The site on this VRR-NUC domain-containing protein poses a mixed chemical problem: greasy helical side chains lie among charged and polar ones, with strands and loops alongside. A binder, here an antibody Fv, has to cover the nonpolar surface without leaving buried polar groups unpaired. The structures and the binding verdicts drawn from them are all computed, not measured.

Target: MKKEETSEKVFERELSKFVEESGGMAVKLLSQFIKGLPDRMFLLKSGIVVFVEFKSTGKKPTKIQSYIHAKIQALGFQVLVVDSVETYEEAKKIINHLLTMQKILYGR

Starting Fv: VH: EVQLVESGGGVVQPGRSLRLSCAASGFTFSDYSMHWVRQAPGKGPEWVAVIVRKEGRKHSADSVKGRFTISRDNSFNTLYLQMNSLGPEDTAVYYCARIHIPPNGGRFLRDNNFWGQGTLVTVSS VL: QSVLTQPPSVSGAPGQRVTISCTGSSSDIDGFPFVHWYQQLPGRAPKLLIFDNYLRASGVPDRFSGSKSGTSASLAITGLQTEDEAYYYCQSGLDGTVRVVFGGGTKVTVL

The two are predicted to dock like this:
């Protein structure tokens, strides 16, 4: 069944487009030396960083991914998992919230 | 070491005014939004007001809007709450707090939320 | 007006798992994507336990965990210990504002 790659690719493309239209940069993470990094690092205005792991519907992060995500989170970064329309919409809400509150709390 | 010390609480009659103070130390006070949160006996916390970092804007809960005014003096690292037209419903412990609100502007977050010990305000006839 | 709803109490024996729900209207939880949890011991100020839905504050043991789905958030305590007996509060905000909203609290009793 190829549903896994199709939905993952769609979410990844659409969220990256949303971030770029919001003035951010979508960076694909590739490393030969660190297994389990999230798929994307989103660089938002004013130094906000959000990591996102994309999974096809019904799939979960592997054990190594979960371990690495927990380490990134312990350093104070947001790591999101997008595996459904619901979690995709929540990721957009989180990104919009961070951008809005950055303006309110810290200015442009 | 972050410290927040509230003062100015006491017993007052309904309709009277009271001003609370909060002395802050251990951090760059002007860089943080500051909050007042109150807790009536046997109840959960109720957010009262915020003043945004630097010389930022003020916001308050609807329950105190028009009666309470938050302010800050960044030169003396002091937060204030002016409370006017007090009623029995305002009886509570009042906390000065630095409350985490994402995003944090790139700062490390592990110890980013601190509350004082509180000062008791009793409005009694 | 807008409130976060928590059960008034939950209880468990030592070693068990307890969970505390936090449910709000769309404007309370669904409109502010981050929920935080506080522990309050008798006679003390609330202390941050979980922030940003699932991140543990400094010094908080990993038997405390948080999650959020839509308008509902949950705090879980596994391996329940007698020192976990306290009041627990969830906290969120309103979308696009610096306003803060607390839940009414849950007393955790260790049997």
């Amino acid at each position: 069944m190829k549903k896994e790659e199709t939905s993952e690719k769609v979410f990844e493309r659409e969220l990256s487009k949303f971030v770029e239209e919001s003035g951010g940069m979508a960076v694909k993470l590739l490393s030969q030396f660190i297994k389990g990094l999230p798929d994307r690092m989103f660089l938002l205005k004013s130094g906000i960083v959000v990591f996102v792991e994309f999974k096809s519907t019904g799939k979960k992060p592997t054990k190594i991914q979960s371990y690495i995500h927990a380490k990134i989170q312990a350093l104070g970064f947001q790591v999101l998992v997008v595996d459904s329309v619901e979690t995709y919409e929540e990721a957009k809400k989180i990104i919009n919230h961070l951008l809005t509150m950055q303006k309110i709390l810290y200015g442009r | 070491e972050v410290q927040l010390v509230e003062s100015g609480g006491g017993v007052v009659q309904p309709g009277r005014s009271l001003r609370l103070s909060c002395a802050a130390s251990g951090f760059t006070f002007s860089d943080y939004s500051m909050h007042w949160v109150r807790q009536a006996p046997g109840k959960g916390p109720e957010w009262v007001a915020v003043i945004v970092r630097k010389e930022g804007r003020k916001h308050s809960a609807d329950s105190v809007k028009g009666r309470f005014t938050i302010s800050r003096d960044n030169s003396f690292n002091t937060l204030y709450l002016q409370m006017n037209s007090l009623g029995p419903e305002d009886t509570a412990v009042y906390y000065c707090a630095r409350i985490h609100i994402p995003p944090n502007g790139g700062r490390f977050l592990r110890d980013n939320n601190f509350w004082g010990q509180g000062t008791l305000v009793t409005v009694s006839s | 007006q807008s409130v976060l709803t928590q059960p008034p109490s939950v209880s468990g024996a030592p070693g068990q798992r307890v969970t505390i729900s936090c449910t709000g209207s769309s404007s309370d939880i669904d409109g502010f994507p981050f929920v935080h949890w506080y522990q309050q011991l008798p006679g003390r100020a609330p202390k941050l336990l979980i922030f940003d839905n699932y991140l543990r504050a400094s010094g908080v043991p990993d038997r405390f965990s948080g999650s959020k789905s839509g308008t509902s958030a949950s705090l879980a305590i596994t391996g329940l210990q007698t020192e976990d007996e306290a009041y627990y509060y969830c906290q969120s905000g309103l979308d696009g504002t610096v306003r803060v909203v607390f839940g009414g609290g849950t007393k955790v009793t260790v049997l």

Numbering runs sequentially along each chain. Binder residues carry HC (heavy chain) or LC (light chain), and unprefixed residues are the target's. Each step edits the template, the best design so far.

The first step changes CDR-H3: HC P to S at position 102 and N to Q at position 104. The pair is predicted to bind better and becomes the template. Proline hydrogen-bonds to H97 through its backbone, and serine, which brings a hydroxyl, also bonds to H97. The longer glutamine turns a glancing contact with Y106 into a hydrogen bond. Some neighbouring packing is lost, and neither edit can claim the gain alone.

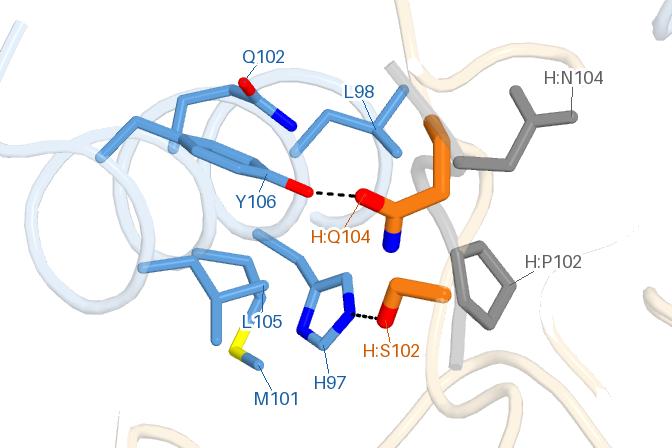
HC P102S and N104Q near H97 and Y106, with old side chains gray, new ones orange and target residues blue. Each close-up shows one of several predicted models, with close polar atoms joined by dashes; some don't hold up in repeat predictions, and the text doesn't count them.

Next comes HC S to I at position 102, which is predicted to bind far worse. Isoleucine lies against H97, M101 and L105 but gives up the H97 hydrogen bond. Extra nonpolar contact apparently cannot make up for it.

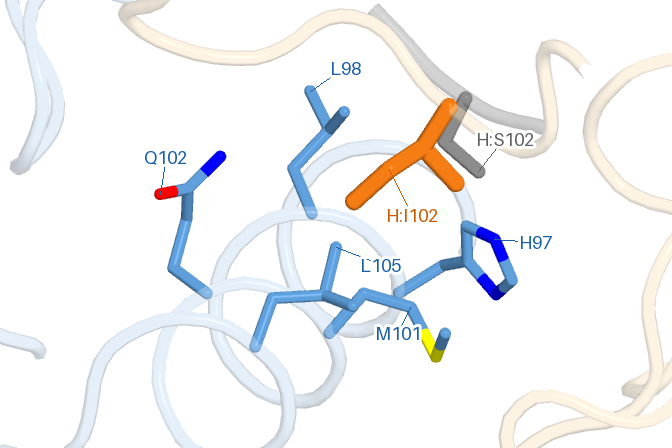
HC S102I beside H97, M101 and L105.

In CDR-L1, LC P to Y at position 33 goes with F to N at position 34. Predicted binding is far worse. The original pair covers I94, H97 and L98, while the variant cannot be placed reliably. Losing that hydrophobic cover is a plausible cause.

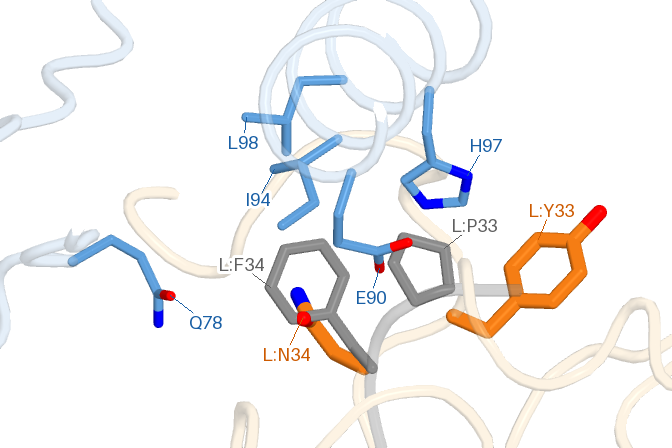
LC P33Y and F34N laid onto the earlier pose, near I94, H97 and L98.

LC L to Q at position 55, in CDR-L2, is paired with D to Y at position 95, in CDR-L3. This design is predicted to bind better, and both edits carry forward. Aspartate only grazes H97, whereas tyrosine spreads across K93, I94 and H97. Glutamine loosens leucine's contact with Q73 and G76. The ring looks the likelier contributor, but the pose also shifts, so the credit is uncertain.

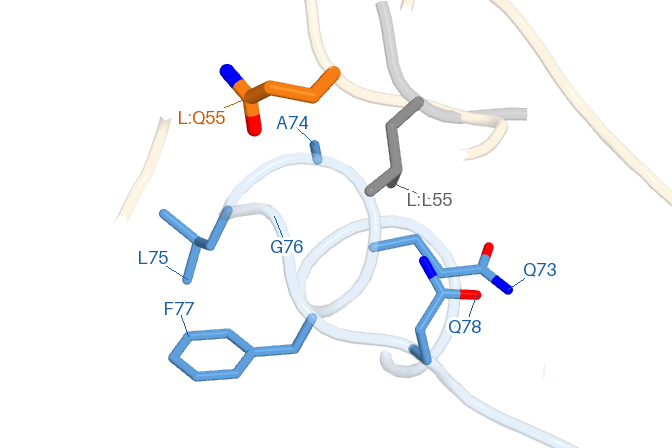
LC L55Q near Q73, A74, L75 and G76.

With LC Y to Q at position 54 and Y to L at position 95, predicted binding is about the same, and the template stays. The replacements keep contact with Q73, K93 and H97 but let go of Q78 and I94. Hydrogen bonds gained elsewhere, from HC S102 to H97 and LC Q55 to the Q73 backbone, may compensate.

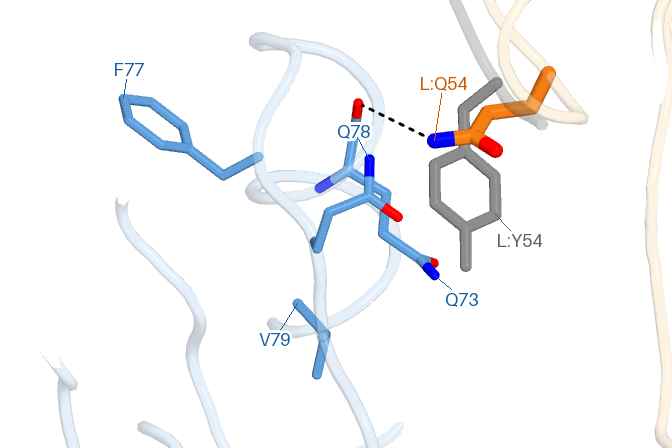
LC Y54Q beside Q73 and Q78.

The next step combines LC D to L at position 30, in CDR-L1, with V to N at position 98, in CDR-L3. It is predicted to bind far worse. Aspartate brushes K93, while leucine finds no steady partner. Asparagine rests on I104, which valine only skims. Removing a negative charge near K93 may matter, but these contacts hardly explain so large a drop.

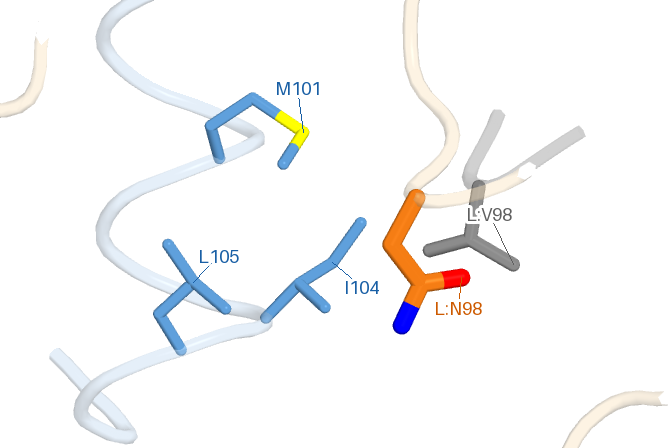
LC V98N near M101, I104 and L105.

LC G to F at position 96, in CDR-L3, is predicted to bind better and joins the template. Glycine's backbone hydrogen bond to H97 survives, and the new ring settles against K93, N96, H97 and T100. This lone edit probably works by burying more of the helix while preserving the polar contact.

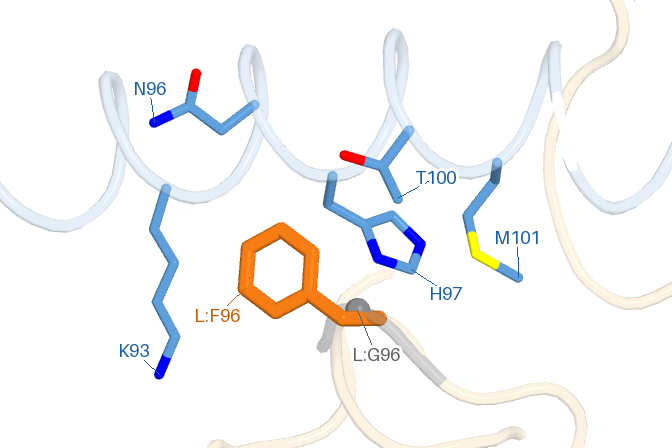
LC G96F with K93, N96, H97 and T100.

HC S to T at position 102 and LC Y to S at position 95 together give far worse predicted binding. Threonine keeps the H97 bond and M101 contact but loses the backbone bond to Y106. In this template LC Y95 bonds to E90 and covers K93, I94 and H97, whereas serine only grazes H97 and M101. The pose shifts and CDR-H3 loses R108, so the blame cannot be divided.

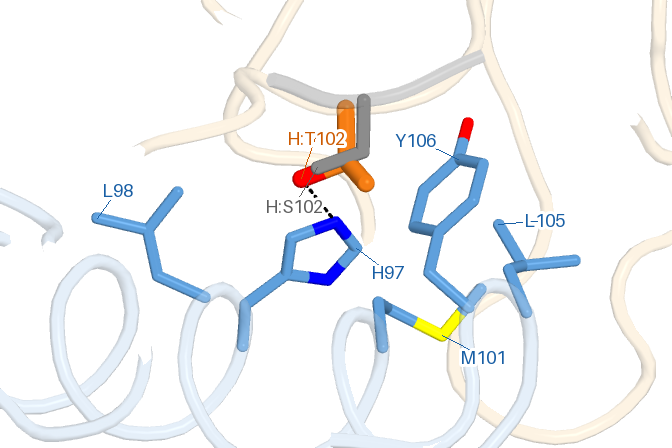
HC S102T near H97, M101 and Y106.

On its own, LC Y to H at position 95 is predicted to bind far worse. Histidine retains just a light touch on H97, dropping E90, K93 and I94, and HC G105 loses its bonds to Q102 and R108. The smaller ring seems unable to span the same stretch of helix.

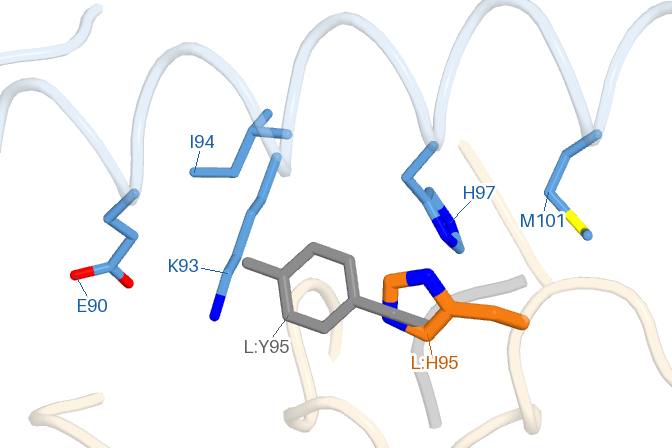
LC Y95H near E90, K93, I94 and H97.

Back in CDR-H3, HC G to Q at position 105 makes predicted binding much worse. Glycine's backbone bonds to Q102 and R108 give way to packing against G47 and I48, and HC G106 loses its backbone pairing with G47. The loop probably needs glycine's small size or flexibility to sit as it does.

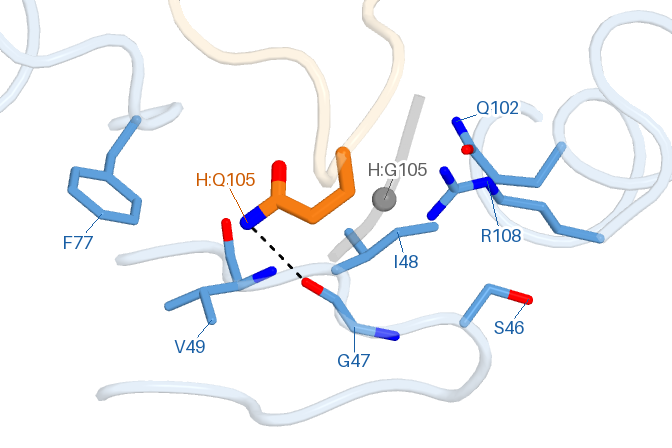
HC G105Q among G47, I48, Q102 and R108.

Next door, HC Q to Y at position 104 is predicted to bind far worse. Glutamine lies against Y106 and R108, and the tyrosine variant has no trustworthy pose. A rigid ring may not fit where a flexible chain does, though no contacts confirm this.

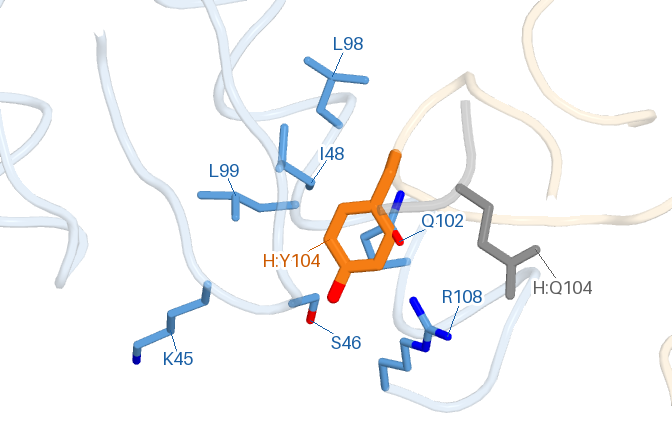
HC Q104Y laid onto the earlier pose, near S46, Q102 and R108.

LC Y to L at position 95, now tried alone, is predicted to bind worse. Leucine holds H97 but loses K93, I94 and the E90 bond, and LC D30 ends up near the like charge of E90. The earlier neutral result with this leucine involved a second edit and a template without that E90 bond, which may explain the difference.

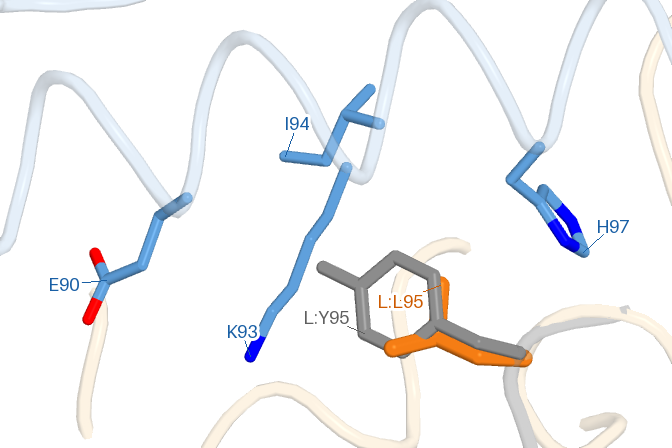
LC Y95L beside E90, K93, I94 and H97.

For LC F to L at position 34 with Y to F at position 54, the prediction is far worse binding. In the template, LC F34 contacts Q78, H97 and L98, and LC Y54 hydrogen-bonds to Q73. The variant's placement is too uncertain to tell whether the missing ring or the missing hydroxyl matters more.

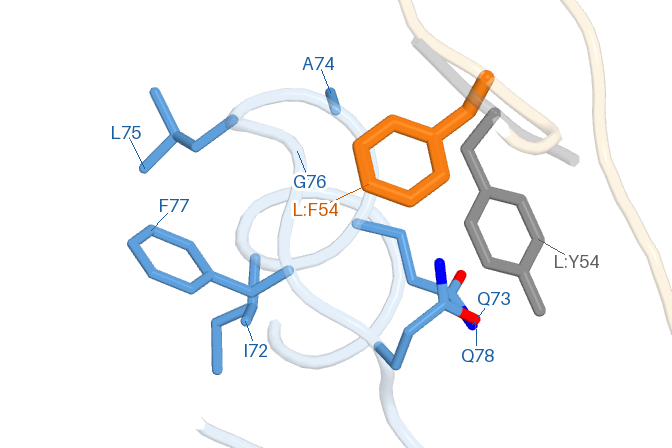
LC Y54F laid onto the earlier pose, near Q73 and Q78.

Another step joins LC Y to H at position 95 with F to G at position 96, and is predicted to bind worse. Glycine keeps the backbone bond to H97 but forfeits the ring's packing. Histidine loses E90, yet contacts K93 and I94 and bonds to the K93 backbone. The penalty is milder than for histidine alone, perhaps because removing its bulky neighbour lets it settle.

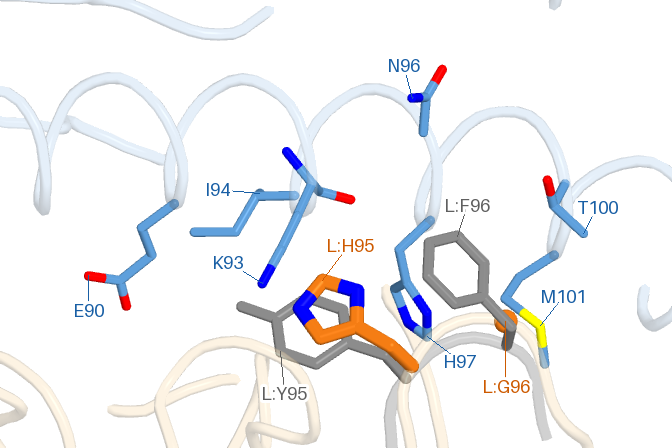
LC Y95H and F96G near K93, I94, H97 and T100.

HC R to I at position 53, in CDR-H2, comes with LC L to N at position 94, in CDR-L3. Predicted binding falls sharply. Arginine lies along L105 and Y106, while leucine scarcely reaches H97. Losing arginine's reach is a reasonable suspect, but there is no dependable pose to check.

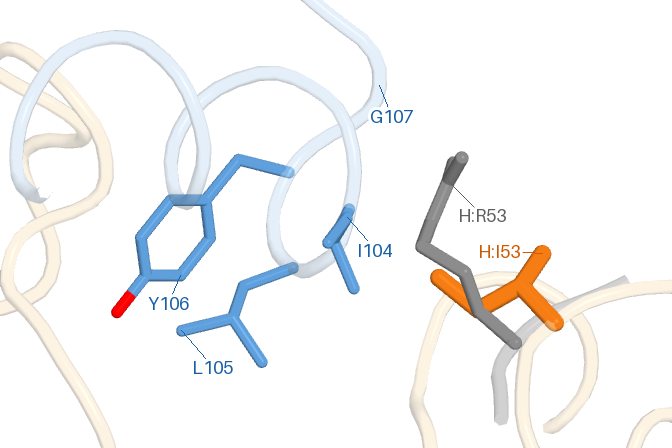
HC R53I laid onto the earlier pose, near L105 and Y106.

LC P to L at position 33 plus Y to Q at position 54 is predicted to bind far worse. Leucine adds I94 to proline's H97 contact, though LC Y95 loses I94. Glutamine gives up tyrosine's Q73 bond and Q78 packing, and LC D52 and LC N53 lose their bonds to Q78. That unravelling polar network could account for the drop, although neither edit is isolated.

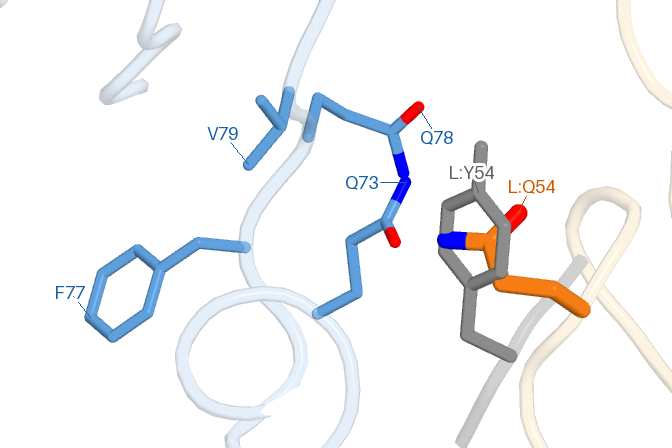
LC Y54Q near Q73, F77 and Q78.

HC R to H at position 53 with LC D to Y at position 30 gives much worse predicted binding. Histidine only skims L105, where arginine covers both L105 and Y106. Tyrosine loses aspartate's backbone bond to K93, and CDR-H3 lets go of R108. Either edit could be responsible.

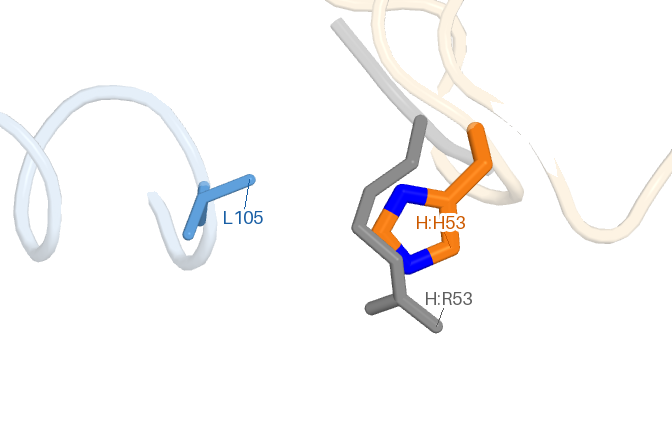
HC R53H beside L105, with the old binder laid onto the new pose.

The best design is the template reached at the seventh step, carrying HC S102, HC Q104, LC Q55, LC Y95 and LC F96. It is predicted to bind far better than the start, with a confidently modelled interface.

Final Fv: VH: EVQLVESGGGVVQPGRSLRLSCAASGFTFSDYSMHWVRQAPGKGPEWVAVIVRKEGRKHSADSVKGRFTISRDNSFNTLYLQMNSLGPEDTAVYYCARIHISPQGGRFLRDNNFWGQGTLVTVSS VL: QSVLTQPPSVSGAPGQRVTISCTGSSSDIDGFPFVHWYQQLPGRAPKLLIFDNYQRASGVPDRFSGSKSGTSASLAITGLQTEDEAYYYCQSGLYFTVRVVFGGGTKVTVL

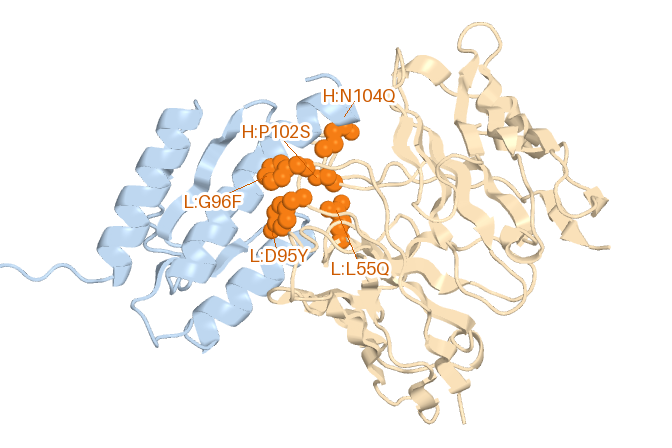
The final complex, with the target pale blue, the binder pale orange and side chains that differ from the start as orange spheres.

The predictions favor aromatic cover along the helix around H97: tyrosine at LC 95, long enough to reach E90, and phenylalanine at LC 96. In CDR-H3 they favor a small hydrogen-bonding serine at HC 102, flexible glutamine at HC 104, and glycine at HC 105, whose backbone meets Q102 and R108.

On the weaker evidence of paired edits, they also favor keeping HC R53 against L105 and Y106, LC D30 near K93, LC P33 and LC F34 over H97, and LC Y54 beside Q73 and Q78, though glutamine is tolerated there in one pairing. The things to avoid are added bulk at HC 102, HC 104 or HC 105, smaller side chains at LC 95 or LC 96, and trading an existing hydrogen bond for nonpolar contact alone.